# A nanobody against a Rhodobacterales acyl carrier protein

The most distinctive residue of this site was a serine, the one in the Asp-Ser motif where acyl carrier proteins normally carry their phosphopantetheine arm. The target came from Rhodobacterales, and the binder was a 125-residue nanobody, numbered sequentially rather than by an antibody scheme. All structures and outcomes here were computed, so real binding may differ.

Target sequence: MTATTEALTLDRMRADIAEALDLGPEEVPVDEHLGDLGLDSIALIRLLVGWENIQPSLPSSKLYECETLEEFWQIAKAAQ

Starting nanobody: EVQLQASGGGFVQPGGSLRLSCAASGYTFSLDNVGWFRQAPGKEREFVSAIIDDGGEETYYADSVKGRFTISRDNSKNTVYLQMNSLRAEDTATYYCAPLGSLFLSRLLRDPDYWGQGTQVTVSS

That serine, Ser41, began a target helix bearing Ile42, Leu44, Ile45, Arg46 and Val49. The nanobody's CDR3 lay over Ser41 and its neighbours, CDR2 faced Arg46, and framework residues reached Ile45 and Tyr64. Each variant was built on the best design so far, called the reference, and compared with it. All replacements were in the nanobody.

## CDR3 around the target's Ser41

The first variant, L100T with L108A, had much weaker predicted binding. Leu100 had packed against the target's Ile45, while Leu108 only grazed Ser41. The variant could not be placed on the target with confidence. Shrinking both leucines may have removed hydrophobic support for the loop.

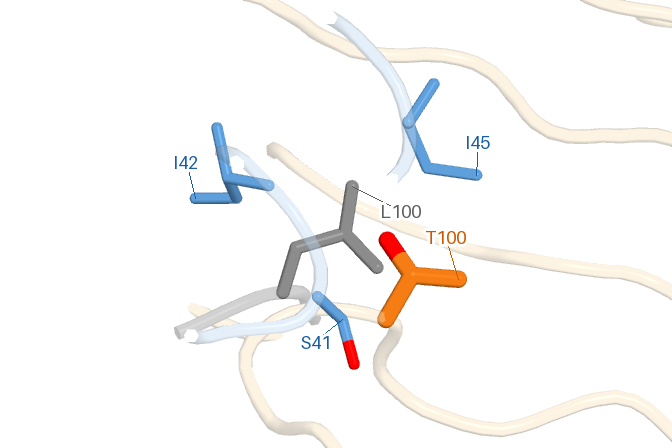
L100T beside the target's Ser41, Ile42 and Ile45, with the old side chain gray, the new one orange and target residues blue. Here and below, any dashes link polar atoms that lie close in one sampled model; the text goes by what most predictions agree on, which may be fewer bonds.

G101F with F104D weakened predicted binding. Gly101 had hydrogen-bonded through its backbone to the target's Ser41, whereas Phe101 only brushed Asp40 and Ser41. Phe104 had covered a target patch formed by His33, Leu34, Gly35, Leu39, Leu44 and Glu67, of which Asp104 reached only Gly35. The nanobody's Leu105 also lost Ile45. Both bulk at 101 and a charge among leucines were plausible costs.

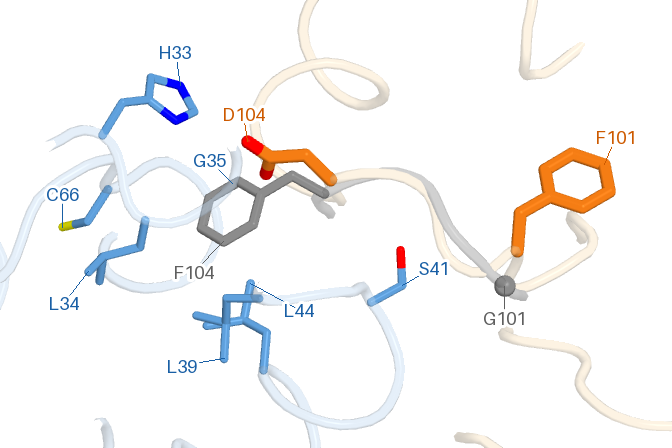
F104D and G101F with the target's Leu34, Gly35, Leu39, Ser41 and Leu44.

Predicted binding also fell with G101R and R107L. Arg101 lost the backbone bonds to the target's Ser41, and Leu105 again came off Ile45. Arg107 had only skimmed the target's His33 and Asp36, and Leu107 made no lasting contact. The shared pattern suggested that a large side chain at 101 disturbed the loop's close approach.

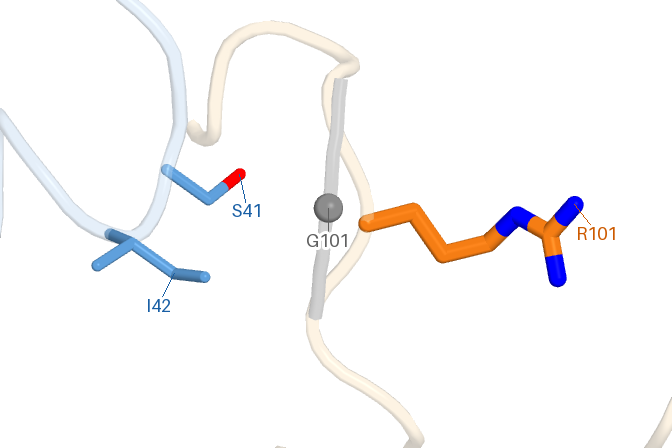
G101R next to the target's Ser41 and Ile42.

F104M with R107Y left predicted binding about unchanged. Met104 covered most of the same target patch as phenylalanine, giving up His33 and adding Phe72, while Tyr107 rested on the target's Gly35. A flexible hydrophobic chain apparently could stand in for the ring. Neither replacement was kept.

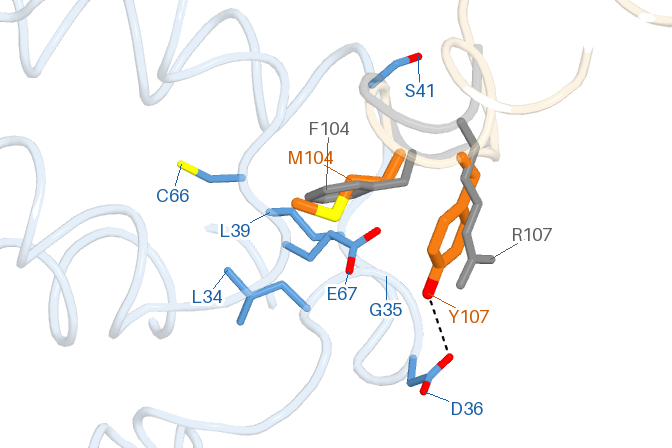
F104M and R107Y with the target's Leu34, Gly35, Asp36, Leu39 and Glu67.

Pairing G101R with S102A gave weaker predicted binding, with no reliable pose to inspect. Ser102 had made only glancing contact with the target's Asp40, so losing Gly101 and its bonds to Ser41 seemed the likelier cause.

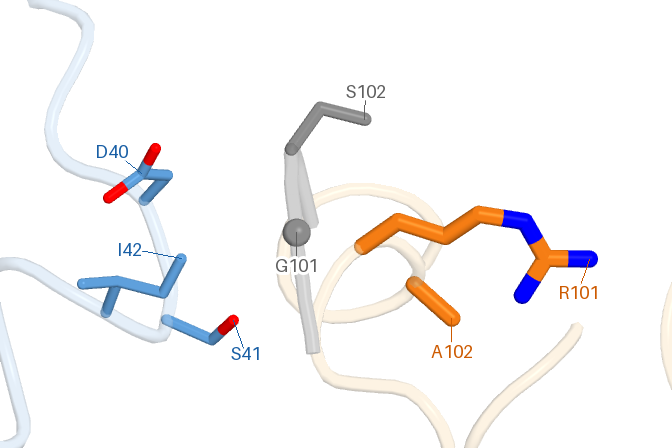
G101R and S102A, laid onto the reference pose, near the target's Asp40, Ser41 and Ile42.

With L100D, L103H and L105I together, predicted binding was far weaker. Leu100 had touched the target's Ile45, Leu103 had bonded to Ser41 through its backbone, and Leu105 had nestled among Ser41, Leu44, Ile45 and Tyr64. No dependable pose emerged. The loop gained a charge, a polar ring and a branch near the backbone all at once, so their effects could not be separated.

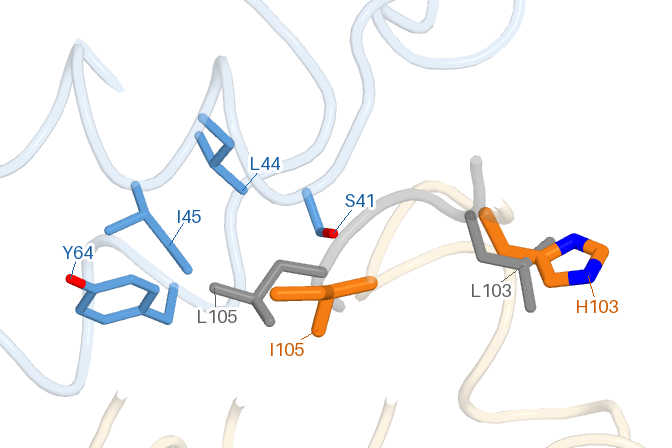
L105I and L103H with the target's Ser41, Leu44, Ile45 and Tyr64.

## CDR2 and CDR3 along the target's Arg46 helix

E58V with F104T strengthened predicted binding. Glu58 had formed a salt bridge with the target's Arg46, and Val58 instead packed on Val49. Thr104 barely reached the patch that phenylalanine had filled. The nanobody's Ile52 moved from Ile42 to Ile45, its Tyr60 traded packing on Arg46 for the target's Leu48 and Ser60, and its Leu100 left Ile45. Better hydrophobic packing along the helix may have outweighed the losses. This variant became the reference.

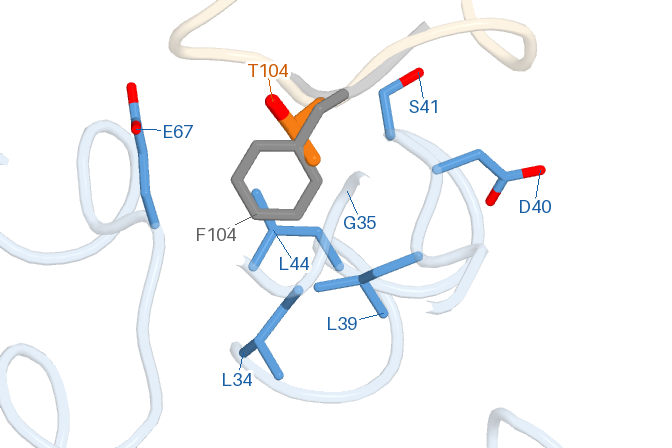
F104T with the target's Leu34, Gly35, Leu39, Asp40 and Ser41.

Predicted binding dropped sharply for A50K with L105I. Ala50 had sat against the target's Ile45, and Leu105 against Ser41, Leu44 and Tyr64. The variant's position was too uncertain to read contacts from. A long, charged lysine probably fitted poorly where a methyl group had met Ile45, and isoleucine may have been the wrong shape at 105.

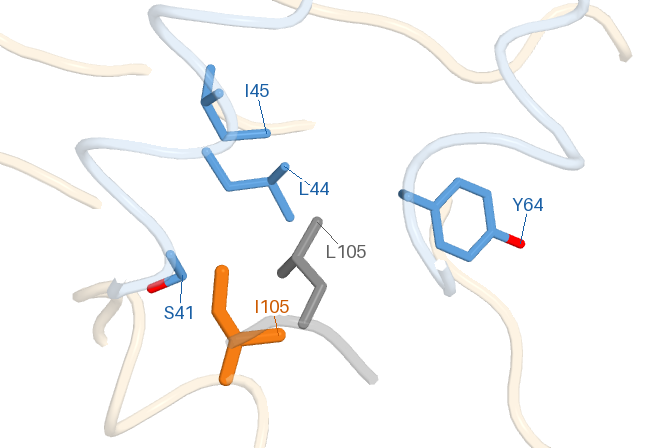
L105I, overlaid on the reference pose, among the target's Ser41, Leu44, Ile45 and Tyr64.

G55S with T104M made predicted binding stronger. Gly55 had no steady contact, but Ser55 hydrogen-bonded to the target's Arg46. Met104 packed on the target's Leu34, Gly35 and Leu39, refilling much of the space threonine had left, and the nanobody's Ile52 regained Ile42. Either the new bond or the restored packing could have helped, and both replacements were carried forward.

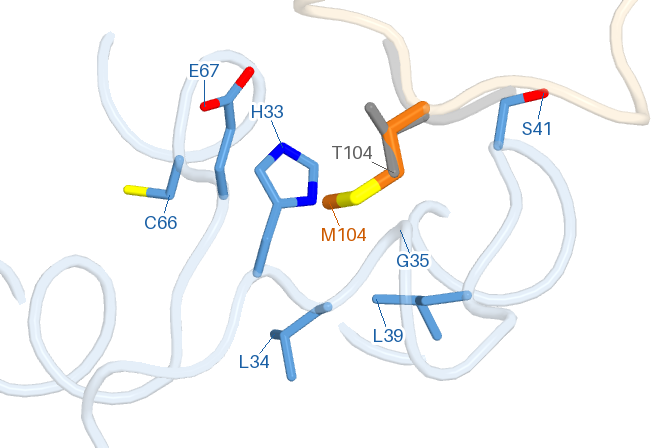
T104M beside the target's His33, Leu34, Gly35 and Leu39.

The combination of S55Y, L105A and S106G bound much more weakly in the prediction. Tyr55 lost serine's bond to the target's Arg46. Ala105 still touched Tyr64 and made a backbone bond to Ser41, but no longer reached Leu44. Gly106 gave up packing on the target's Glu65 and Glu67, along with a hydrogen bond to the latter. Framework backbone bonds to the target's Tyr64 and Ser60 also vanished, suggesting a wider loosening.

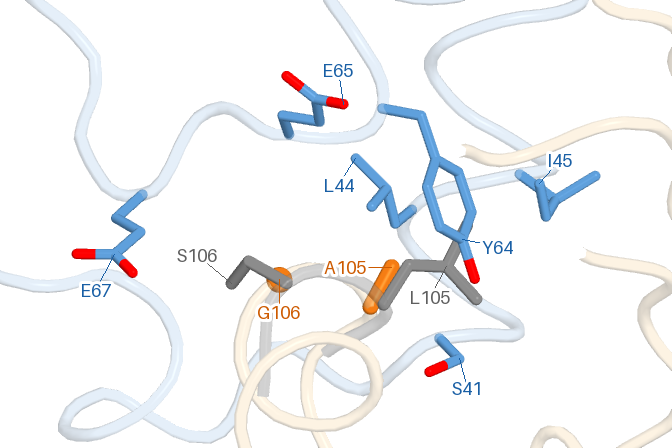
L105A and S106G with the target's Ser41, Leu44, Tyr64, Glu65 and Glu67.

## The target's His33 and Glu67 edge and the neighbouring patch

For F29S, G56E and S106D together, predicted binding was stronger, and this became the new reference. Position 29 made no steady contact before or after, and Glu56 kept glycine's backbone bond to the target's Arg46. Asp106 still packed on the target's Glu65 and Glu67, but its hydrogen bond went to His33 instead of Glu67. Met104 also picked up the target's Asp40. The contacts explained the gain only partly, since Asp106 put a negative charge close to Glu67.

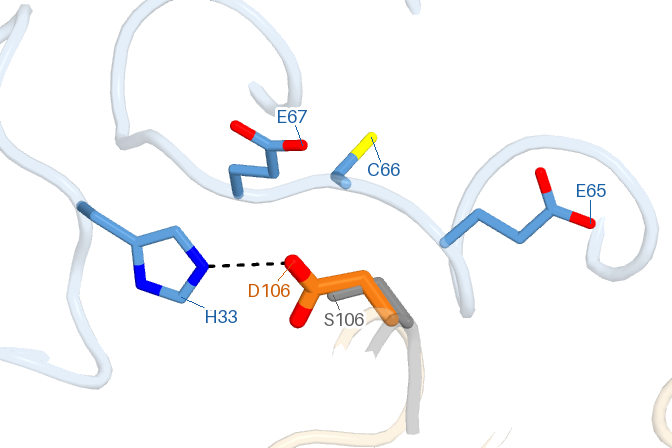
S106D with the target's His33, Glu65, Cys66 and Glu67.

E56W with M104Y lowered predicted binding. Trp56 lost the backbone bond to the target's Arg46, and Ser55 lost its bond too. Tyr104 added the target's His33 and Leu44 and bonded to the backbone of Cys66, but left Asp40. Meanwhile Leu105 stopped packing on Ser41, and Asp106 on Glu65. The ring's extra reach seemed not to repay these losses.

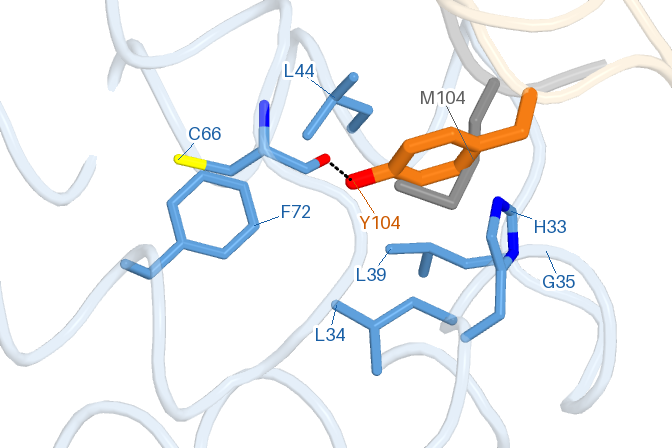
M104Y with the target's His33, Leu34, Leu39, Leu44 and Cys66.

Far weaker predicted binding followed D53F with L100K. Asp53 had been at the fringe of the target's Arg46, and Leu100 now lay against Ser41. No trustworthy pose resulted. As with threonine and aspartate earlier, a polar residue at 100 may have unsettled CDR3, although Phe53 could also have contributed.

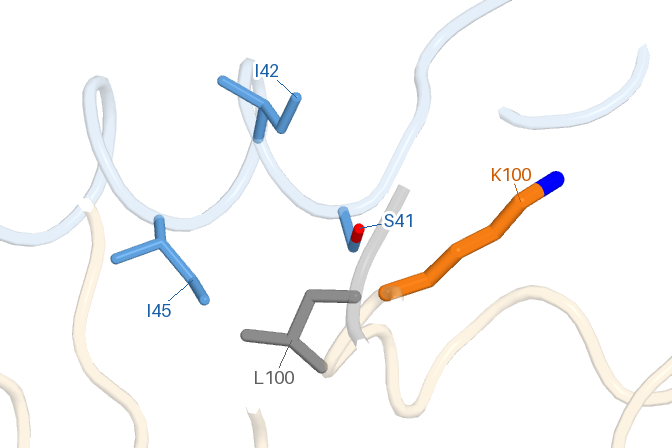
L100K near the target's Ser41, Ile42 and Ile45.

S55G with M104F, which restored two starting residues, weakened predicted binding. Gly55 offered no hydrogen bond to the target's Arg46. Phe104 gained the target's His33 and Leu44 while leaving Asp40, and again Leu105 lost Ser41 and Asp106 lost Glu65. A ring may have displaced its neighbours in this reference, but the missing serine was an equally reasonable explanation.

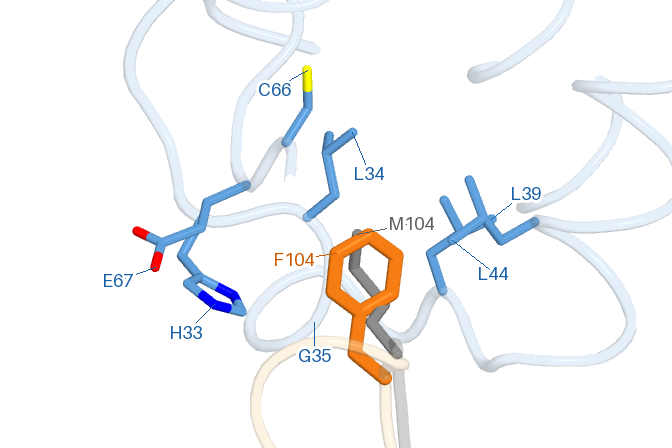
M104F with the target's His33, Leu34, Gly35, Leu39 and Leu44.

## CDR3 from the target's Tyr64 to Asp36

Predicted binding was much weaker with L105N and R110D. Leu105 had packed between the target's Ser41, Leu44 and Tyr64, and Arg110 had formed a salt bridge with Glu67. Neither new residue held a contact, and Ser55 lost Arg46. Asparagine was presumably too polar for the leucine's niche, while aspartate would be repelled by the acidic edge.

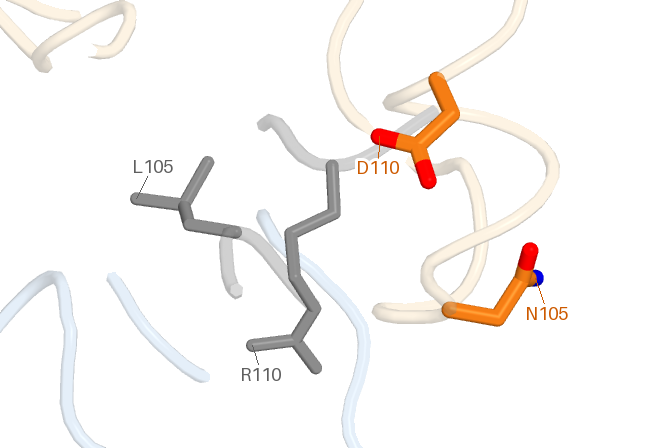
L105N and R110D, with the reference binder laid onto the variant's pose and no target residue near enough to draw.

N33M, M104W and L105Y together also caused a large fall in predicted binding. Met33 touched the target's Ile42 as asparagine had, and Trp104 covered much of the target's Leu39 patch. Tyr105, however, made no stable contact, and the nanobody's Asp63 lost hydrogen bonds to the target's Ser60 and Ser61. Two adjacent large rings may have been more than the site could hold.

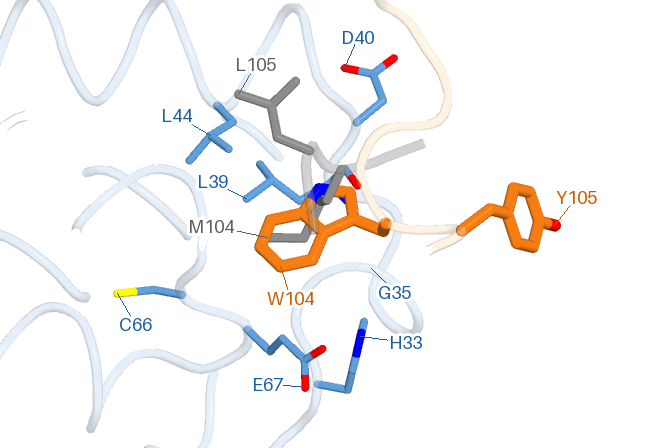
M104W and L105Y with the target's His33, Gly35, Leu39, Asp40 and Leu44.

D53R with R107S left predicted binding far weaker. In this reference, Arg107 packed on and hydrogen-bonded to the target's His33 and formed a salt bridge with Asp36, all of which Ser107 lost. Arg53 found no partner, and the nanobody's Ile52, Ser55 and Glu56 let go of the target's Arg46, possibly through repulsion between the arginines. Arg107 had been replaceable in the neutral tyrosine variant, but it was barely engaged at that stage.

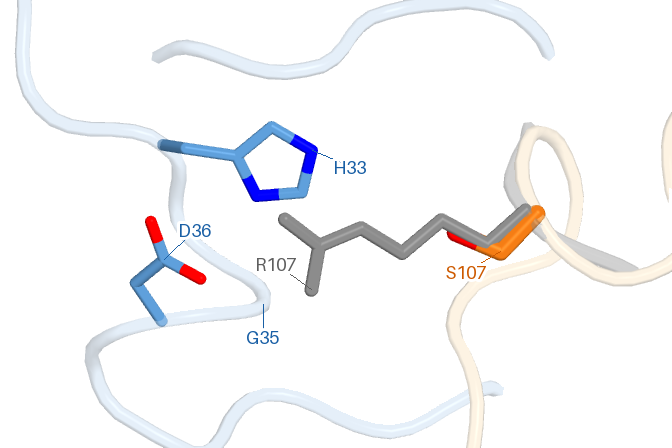
R107S beside the target's His33, Gly35 and Asp36.

## The whole interface

The best design was the reference established by F29S, G56E and S106D. It differed from the start by F29S, G55S, G56E, E58V, F104M and S106D, and had much stronger predicted binding and a confidently modelled interface.

Final nanobody: EVQLQASGGGFVQPGGSLRLSCAASGYTSSLDNVGWFRQAPGKEREFVSAIIDDSEEVTYYADSVKGRFTISRDNSKNTVYLQMNSLRAEDTATYYCAPLGSLMLDRLLRDPDYWGQGTQVTVSS

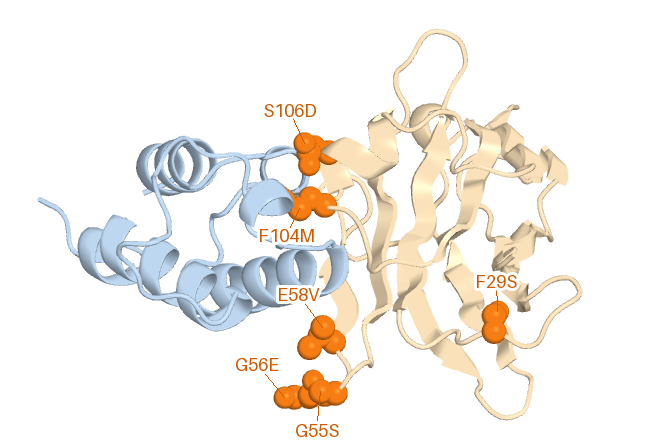
The final complex, with the target pale blue, the nanobody pale orange and side chains that differ from the start as orange spheres.

Every variant combined replacements, so the preferences at single positions remained inferences. Around the target's Ser41, the predictions favored leucine at nanobody position 100 and backbone hydrogen bonds from Gly101 and Leu103. They favored Leu105 against the target's Leu44 and Tyr64, since every variant with a smaller, polar, aromatic or differently branched residue there had much weaker predicted binding. Position 104 was more forgiving, with flexible methionine suiting the target's Leu34 and Leu39 in the best design.

Along the target helix, they favored nonpolar packing on Ile42, Ile45 and Val49, supplied by the nanobody's Ala50, Ile52, Val58, Phe47 and Tyr60. The target's Arg46 was best met by Asp54, a small hydroxyl at 55 and the backbone at 56. At the acidic edge, Arg107 and Arg110 paired with the target's Asp36 and Glu67, while Asp106 bonded to His33. The predictions argued against bulk at 55, 56 or 101, polar residues at 100 or 105, positive charge at 50 or 53, and negative charge at 104 or 110.